# Reading a nanobody interface on a head-tail adaptor protein

The target is a head-tail adaptor protein from Aurantimonadaceae, and the binder is a nanobody of 123 residues.

Target sequence: MKPRAAYRRLFSRGGRRVSIERRVANADPMRVEGVRARIREATDEEIAGGIRSTERRVLILAEDVPAGMLPLVTDDAVLVDGLRMTFTQRPDDQTHRDGEMLLAIAGVVSSA

Starting nanobody: EVQLVESGGGLVQPGGSLTLSCAASGFTLSDYDNAWYRQAPGKKRELVAGIIISGATLYMDSVKGRFTISRDNAKNSVYLQMNSLRAEDTAVYYCATFDSTGNLGKPSDAKLWGQGTLVTVSS

Predicted starting complex, target first:
């Protein structure tokens, strides 16, 4: 199975559609909709390692993020279920790759 | 031979609706990211809406909830449905394509532009 197809399949069950927003000073915010994402609570091991129990782990399918919004950065927002949650640190865009092809972006988000 | 042709512009009253079409020839539109831009008199060309290869969509806040971008791969076309039109939507509307590494928000990254279609919203 090709890497993109394998990753699309990972999001076909248990995933959700979210919006990602970047606020831009003195301009309209940039918001992409229909981004496939997986969202879960932090595990006990992750909380012991410093992630707050109120934070969420997110995995974002990279092919749904416009090139102009890459890389995702701290304070970029994930909008889902009426909540606006922002990345608390720079999202990881290194782990989920096939060579130079970015497949997914992992991060931690929190409600402000 | 490779071109984008916009259509569907016209004169409409405030609160009205129009559908813009952008037909591609000479290439497969769905292999690219696609955007609608507009340029009002005395203003710079600005992004309105985009649809990327995967089908995810992007809207500027000024049109969010009023405009809908869509793509019909069988017709090799991109559409902009414009509802609840306002006088400030008056502009020439342009269709553009971008490769997957191009920034939809930067007009200089576009690979191809259409000739534009005029939308006038006036009572």
């Amino acid at each position: 199975m090709k890497p993109r197809a394998a990753y699309r399949r990972l999001f076909s069950r248990g995933g959700r559609r979210v919006s990602i927003e970047r606020r831009v000073a003195n301009a309209d915010p940039m918001r992409v909709e229909g981004v496939r994402a997986r969202i879960r609570e932090a595990t006990d091991e992750e909380i012991a390692g410093g992630i707050r129990s109120t934070e969420r782990r997110v995995l974002i399918l990279a092919e749904d993020v416009p090139a102009g919004m890459l890389p995702l950065v701290t304070d970029d927002a994930v909008l889902v279920d009426g909540l606006r949650m922002t990345f608390t640190q720079r999202p990881d865009d290194q782990t989920h790759r096939d060579g130079e092809m970015l497949l997914a972006i992992a991060g931690v988000v929190s409600s402000a | 031979e490779v071109q984008l042709v916009e259509s569907g512009g016209g004169l409409v009253q405030p609160g009205g609706s129009l559908t813009l079409s952008c037909a591609a020839s000479g290439f497969t539109l769905s292999d690219y990211d696609n955007a609608w831009y507009r340029q009002a008199p005395g203003k710079k060309r600005e992004l309105v809406a985009g649809i990327i290869i995967s089908g995810a969509t992007l809207y500027m806040d000024s049109v969010k909830g009023r405009f809908t971008i869509s793509r019909d791969n069988a017709k090799n076309s991109v559409y902009l449905q414009m509802n609840s039109l306002r006088a400030e939507d008056t502009a020439v509307y342009y269709c553009a394509t971008f490769d997957s590494t191009g920034n939809l928000g930067k007009p200089s990254d576009a690979k191809l532009w259409g000739q534009g279609t005029l939308v006038t919203v006036s009572s």

The site on the target has two parts. One runs from loop residues D28 and P29 into a strand carrying M30, R31, V32 and E33, with R36 further along. The other runs from the acidic helical pair E63 and D64, through V65 and P66, to helical A67 and G68.

Numbering is sequential along each chain and follows no antibody scheme. Each step mutates the best design so far, and its mutations are kept only if they improve on it. All structures and outcomes here are computed rather than measured, with each effect drawn from a comparison of predicted interfaces.

## N103T

In the binder's CDR3, N103 rests against target G68. Suppose someone swaps in threonine: is that an upgrade for binding?

No, it is a large predicted downgrade, and the variant cannot be placed reliably on the target. Glycine lets a neighbor come close to the backbone, and threonine's early branch may fit that spot poorly.

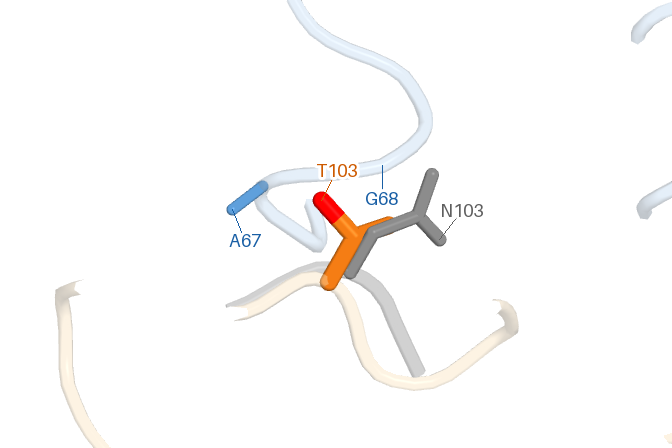
N103T is overlaid on the earlier pose near target A67 and G68, with the old side chain gray, the new one orange and target residues blue. Only one of the repeated predictions is pictured each time, with dashes for its possible hydrogen bonds; a bond that most other predictions lack is treated as absent in the text.

## I52L + S54N

In CDR2, binder I52 lies against target D64 and P66. Binder S54 nestles against target E63 and D64, hydrogen bonding to D64 and to the backbone of E63. Would leucine at 52 and asparagine at 54 compromise the binder's hold?

Yes, severely, according to the prediction, which finds no dependable arrangement. Both mutations are chemically mild, so shape may matter here, though either one could be responsible.

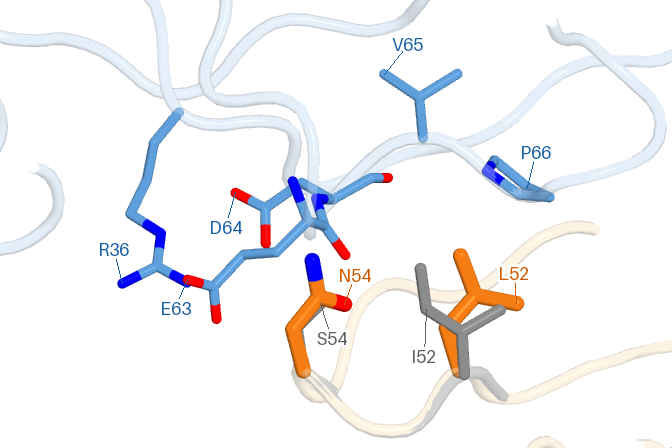
I52L + S54N is overlaid near target R36, E63, D64 and P66.

## L58F

Binder L58, also in CDR2, grazes target M30, R31, V32 and P66. Should we expect a larger phenylalanine to boost binding?

No, expect a steep decline, with no clear binding mode. The patch is largely nonpolar, but light contact need not mean spare room, and a rigid ring may not fit.

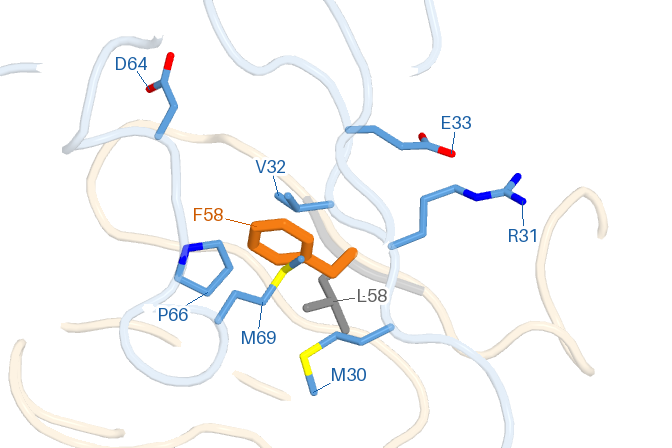
L58F is overlaid among target M30, R31, V32 and P66.

## I52T

Return to binder I52 and its contact with target D64 and P66. Would threonine alone be an upgrade?

No, the computed result is far worse, and the binder's position becomes uncertain. Threonine keeps the branching of isoleucine but is shorter and more polar, so it probably covers the proline ring less well.

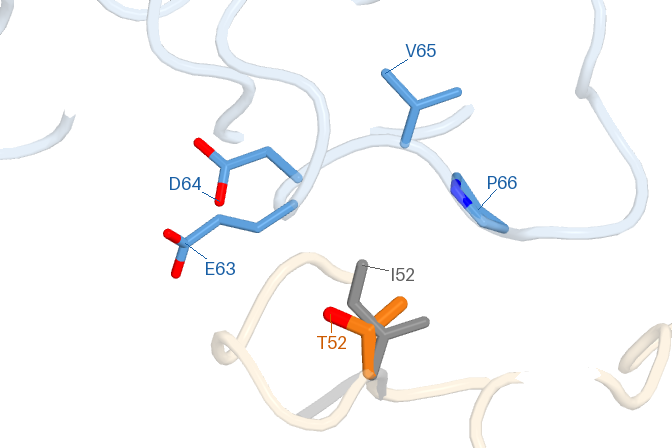
I52T is overlaid beside target E63, D64, V65 and P66.

## L58R

Arginine offers length and a positive charge where binder L58 brushes target M30, R31, V32 and P66. Is it likely to loosen the hold?

Yes, the predicted hold is far weaker, and no trustworthy complex emerges. A charge is plausibly unwelcome among these nonpolar side chains, especially with target R31 nearby.

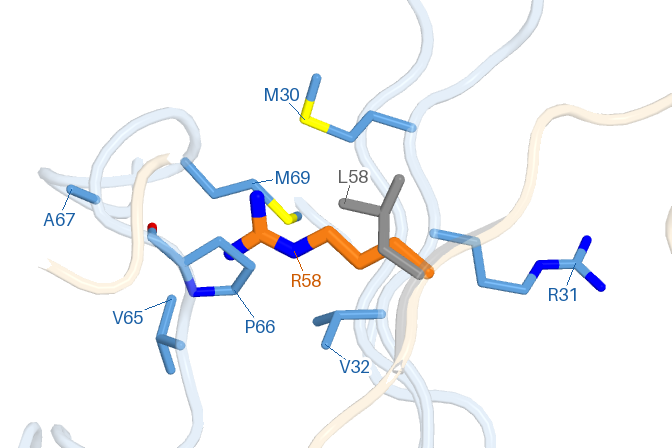
L58R is overlaid near target M30, R31, V32 and P66.

## I52K + S54Y

Lysine now replaces binder I52, beside target D64 and P66, while tyrosine replaces the S54 that bonds to target E63 and D64. Should we expect a boost?

No, expect a sharp drop, without a settled pose. Pairing lysine with an acid looks attractive, but lost nonpolar contact or the bulk of tyrosine could outweigh it.

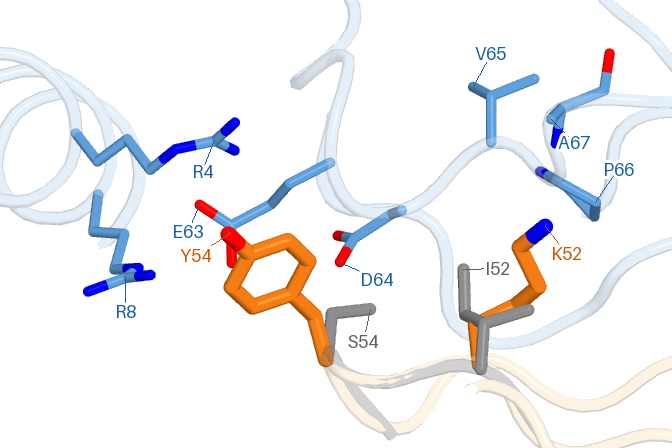
I52K + S54Y is overlaid near target R4, R8, E63, D64 and P66.

## I52N

Suppose binder I52 becomes asparagine, putting an amide next to target D64 and P66. Does that improve binding?

No, it is a major downgrade in the prediction, leaving no contacts we can trust. As with threonine, the likely cost is the loss of a well-shaped hydrocarbon surface against the proline.

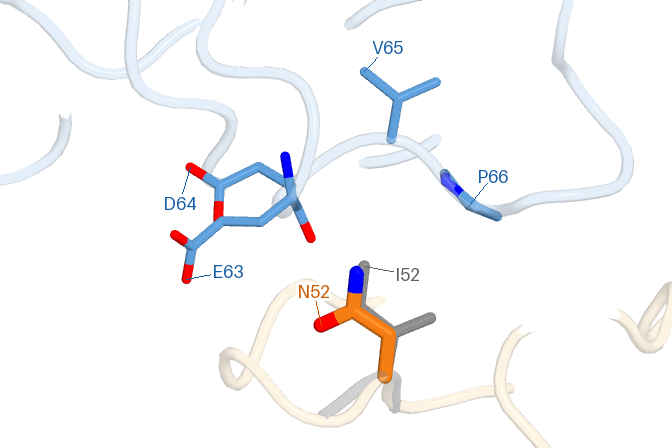
I52N is overlaid next to target E63, D64, V65 and P66.

## S100E

Binder S100, in CDR3, only skims target A67. Would glutamate at such a peripheral position compromise the hold?

Yes, the modelled hold suffers greatly, and the docking becomes unreliable. The faint original contact does not explain this, although an effect on the shape of CDR3 is possible.

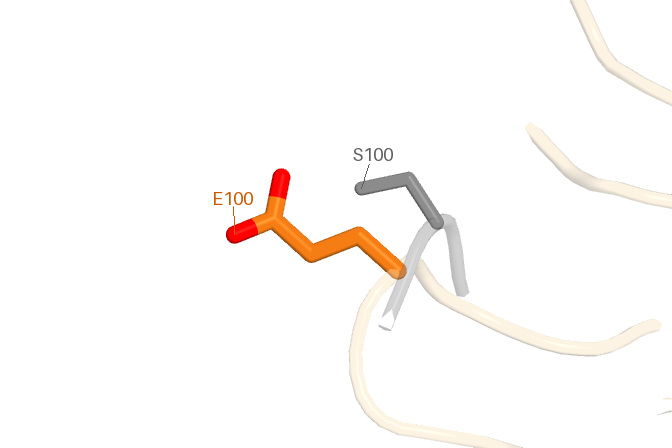
S100E is shown with no target residue close enough to draw.

## T57K + L58D

Binder T57 shares a backbone hydrogen bond with target E33, and L58 lightly meets target M30, R31, V32 and P66. Should lysine at 57 and aspartate at 58 strengthen binding?

No, a large decline is predicted, with no convincing placement. Whatever lysine might gain from target E33, aspartate would probably be costly to bury against the nonpolar patch. This step cannot separate the two effects.

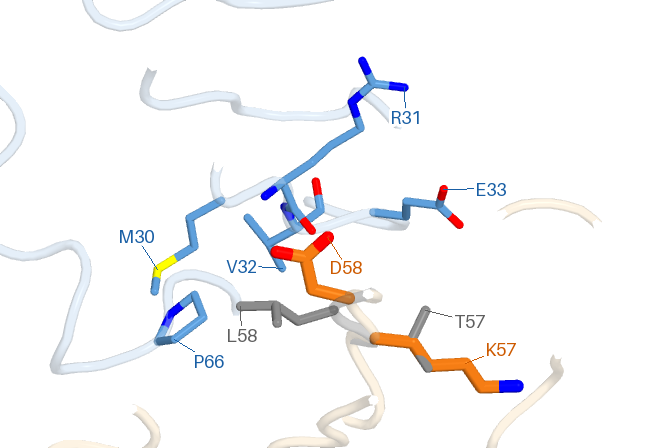
T57K + L58D is overlaid along target M30, R31, V32, E33 and P66.

## N103Y

Suppose tyrosine takes over from binder N103, against target G68. Is the broader side chain an upgrade?

No, it is a heavy computed downgrade, and the complex is poorly defined. Since both a small branched residue and a large ring fare badly, this position may depend on the particular shape or amide of asparagine.

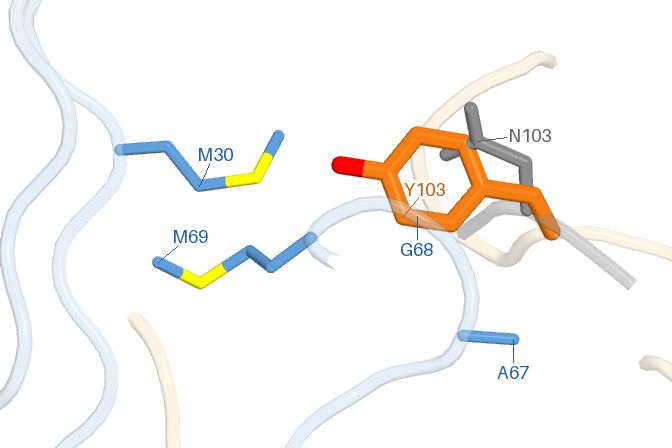
N103Y is overlaid near target M30, A67, G68 and M69.

## L58E + Y59N

Binder L58 sits lightly on target M30, R31, V32 and P66. Its neighbor Y59 leans on target E33 and bonds backbone to backbone with target R31. Would glutamate at 58 and asparagine at 59 weaken the hold?

Yes, probably by a lot, and the prediction settles on no orientation. The pair puts a charge by the nonpolar patch and removes a ring from the strand, either of which could hurt.

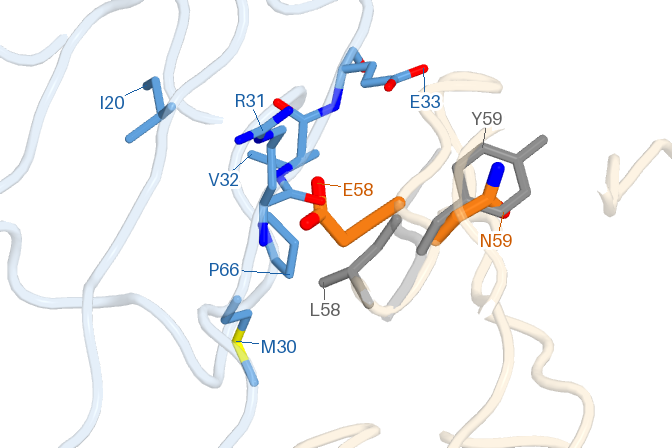
L58E + Y59N is overlaid beside target M30, R31, V32, E33 and P66.

## I53R + S100K

Binder I53, in CDR2, has no lasting contact with the target, and S100 just reaches target A67. Should we expect arginine and lysine to boost binding at a site with several acids?

No, expect a large loss, with no reliable pose. The contacts offer little explanation, but adding positive charge is evidently not enough.

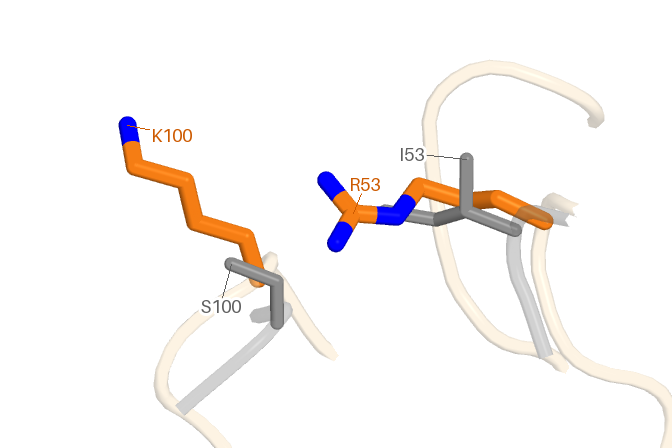
I53R + S100K is shown with no target residue near enough to include.

## A56F

The small CDR2 residue A56 tucks against target D64. If someone swaps in phenylalanine, is that an upgrade?

No, predicted binding is far poorer, and the fit is left unresolved. A methyl group seems to suit this gap, whereas a ring may push CDR2 away from the target.

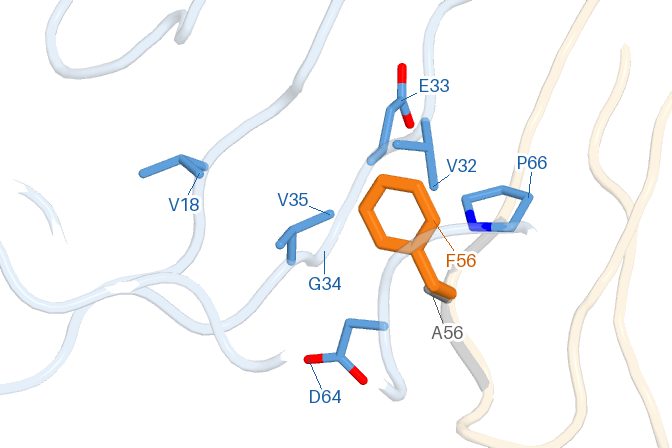
A56F is overlaid among target V32, E33, G34, V35 and D64.

## S54V + A56N

Binder S54 hydrogen bonds to target E63 and D64, and binder A56 touches that same D64. Would valine at 54 and asparagine at 56 compromise the hold?

Yes, the expected damage is large, and no credible arrangement remains. Valine has no hydroxyl to offer, and asparagine may crowd the space that alanine fills. The starting nanobody is still the best design so far.

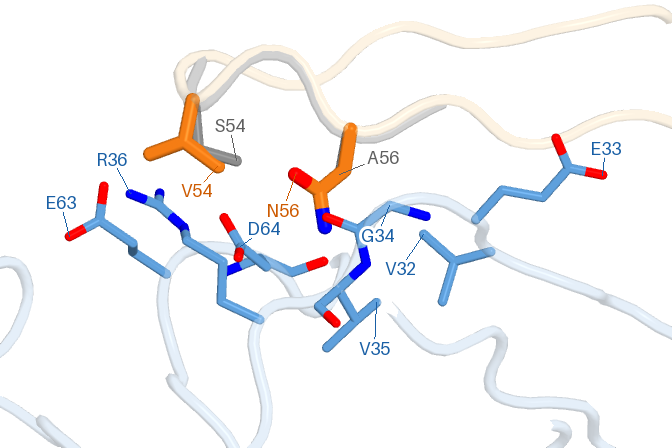
S54V + A56N is overlaid near target E33, R36, E63 and D64.

## S30G + T57L

Binder S30, in CDR1, makes no consistent target contact, while binder T57 pairs its backbone with that of target E33. Should we expect glycine at 30 and leucine at 57 to boost binding?

Yes, a large boost is predicted, and both mutations are carried forward. Binder G30 still has no steady partner, and L57 keeps the backbone bond. Further along, binder D61 gains backbone hydrogen bonds to target D28 and P29, although it loses its packing against D28 and now lies close to that residue's like charge.

Leucine may settle the binder's strand against the target's, or glycine may let CDR1 relax. Neither mutation is tested alone, so the credit belongs to the pair.

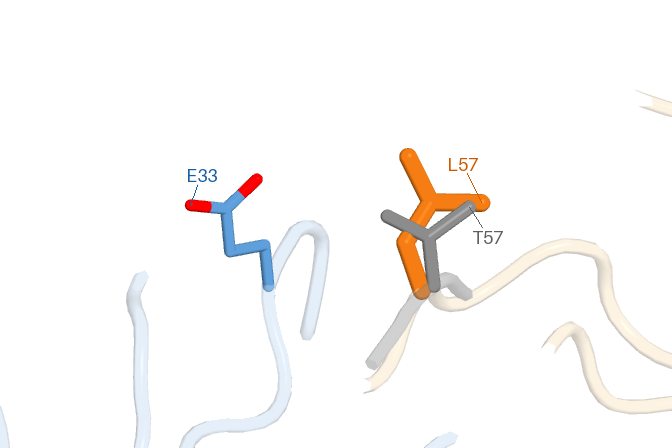
T57L is shown beside target E33.

## G102T

In this new background, CDR3 residue G102 makes only glancing contact with target A67. Suppose threonine goes in: is that an upgrade?

Yes, it is a predicted upgrade, and T102 joins G30 and L57 in the best design so far. The threonine lightly touches target A67 and G68, and binder L58 now packs against target P66. Binder D61 is no longer close to the like charge of target E21. In exchange, binder Y59 loses its backbone bond to target R31, and binder M60 loses its packing on target M30.

Because threonine's own contacts are slight, the benefit may come from a firmer CDR3 or a small shift in how the binder sits.

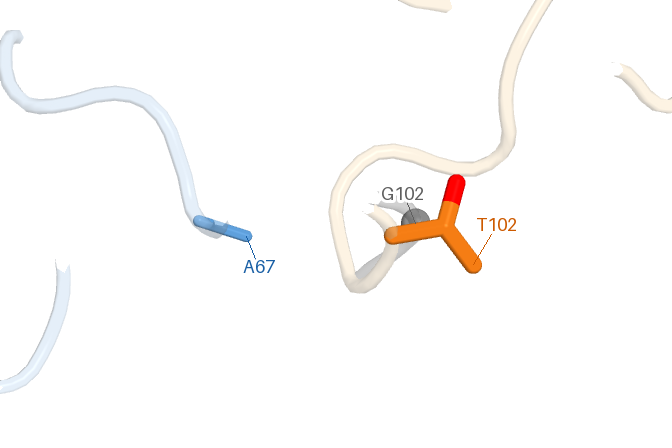
G102T is shown next to target A67.

## L58Q + T102D

Binder L58 now sits snugly on target M30, V32 and P66, while T102 brushes target A67 and G68. Would glutamine at 58 and aspartate at 102 undermine the hold?

Yes, the computed hold falls sharply, with no dependable pose, so neither is kept. Losing leucine's nonpolar fit would agree with the other steps at 58, though the new aspartate may contribute.

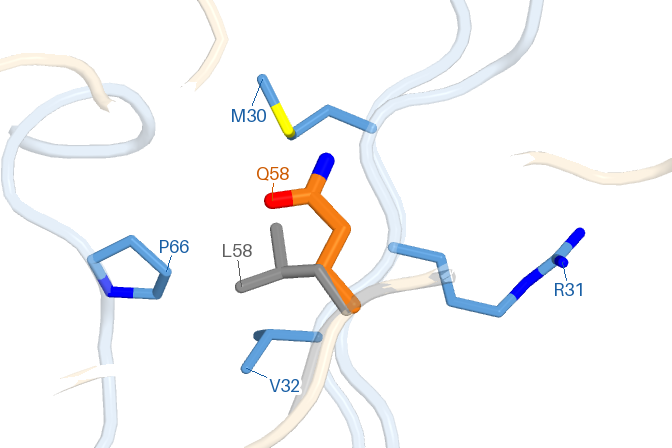
L58Q is overlaid among target M30, R31, V32 and P66.

## S54Y

Binder S54 still lies against target E63 and D64 and hydrogen bonds to both. Tyrosine also carries a hydroxyl, so should we expect it to boost binding?

No, expect a steep decline and an uncertain placement, so serine stays. Tyrosine holds its hydroxyl much further from the backbone, probably too far out to make the same bonds.

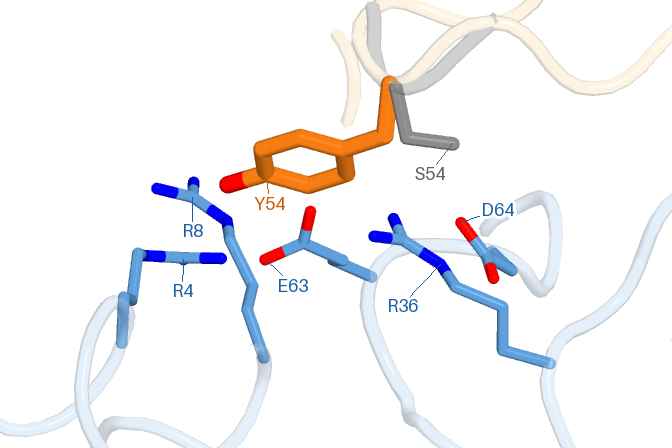
S54Y is overlaid near target R4, R8, R36, E63 and D64.

## S54A + L57T

Suppose alanine removes the hydroxyl of binder S54, the partner of target E63 and D64, while binder L57, backbone-bonded to target E33, returns to threonine. Is that an upgrade?

No, it is a large modelled downgrade with no well-defined complex, and both mutations are dropped. Alanine is unlikely to crowd anything, so lost hydrogen bonds are a plausible cause. However, this step also undoes half of an earlier favorable pair.

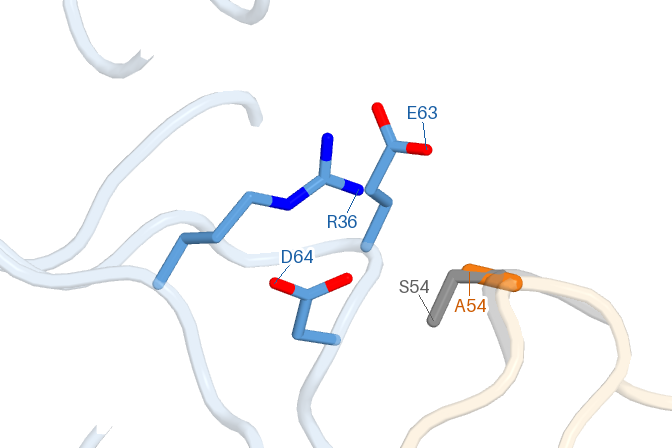
S54A is shown with target R36, E63 and D64.

## The resulting design and what the target wants

The best design overall carries S30G + T57L + G102T. Its interface is modelled with confidence, and it is predicted to bind far better than the start.

Final nanobody: EVQLVESGGGLVQPGGSLTLSCAASGFTLGDYDNAWYRQAPGKKRELVAGIIISGALLYMDSVKGRFTISRDNAKNSVYLQMNSLRAEDTAVYYCATFDSTTNLGKPSDAKLWGQGTLVTVSS

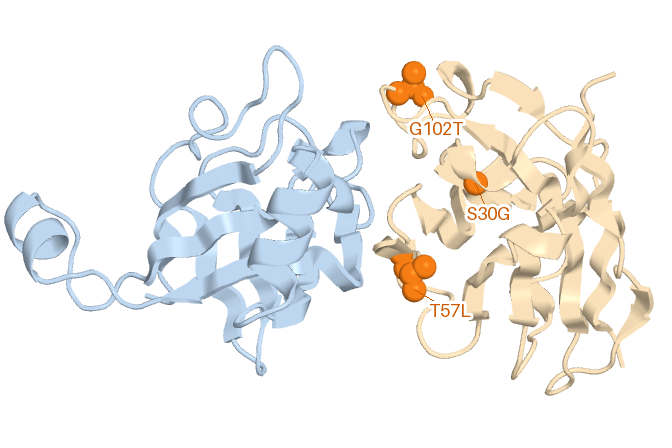
The whole final complex shows the target in pale blue and the binder in pale orange, with side chains that differ from the start as orange spheres.

The predictions favor a binder whose CDR2 bridges both parts of the site. Facing target E63, D64 and P66, they favor nonpolar isoleucine at 52, a small hydrogen-bonding serine at 54 and compact alanine at 56. Along the target strand, binder L57 bonds through its backbone to E33, binder Y59 lays its ring on the same residue, and binder L58 covers the patch formed by target M30, V32 and P66.

The framework extends this surface. Binder M60 rests on target D28, binder D61 forms a salt bridge with target R31 despite the like charge of D28 nearby, and binder K64 forms one with target E33. In CDR3, the predictions favor serine at 100, threonine at 102 and asparagine at 103, near target A67 and G68. Binder G30 and L57 are supported only as a pair.

The same predictions argue against rings at binder positions 54, 56, 58 and 103, polar replacements at 52, and charges at 58 or 100. They favor keeping the close-fitting core intact and exploring modest changes around it, bearing in mind that even a lightly touching residue can be hard to replace.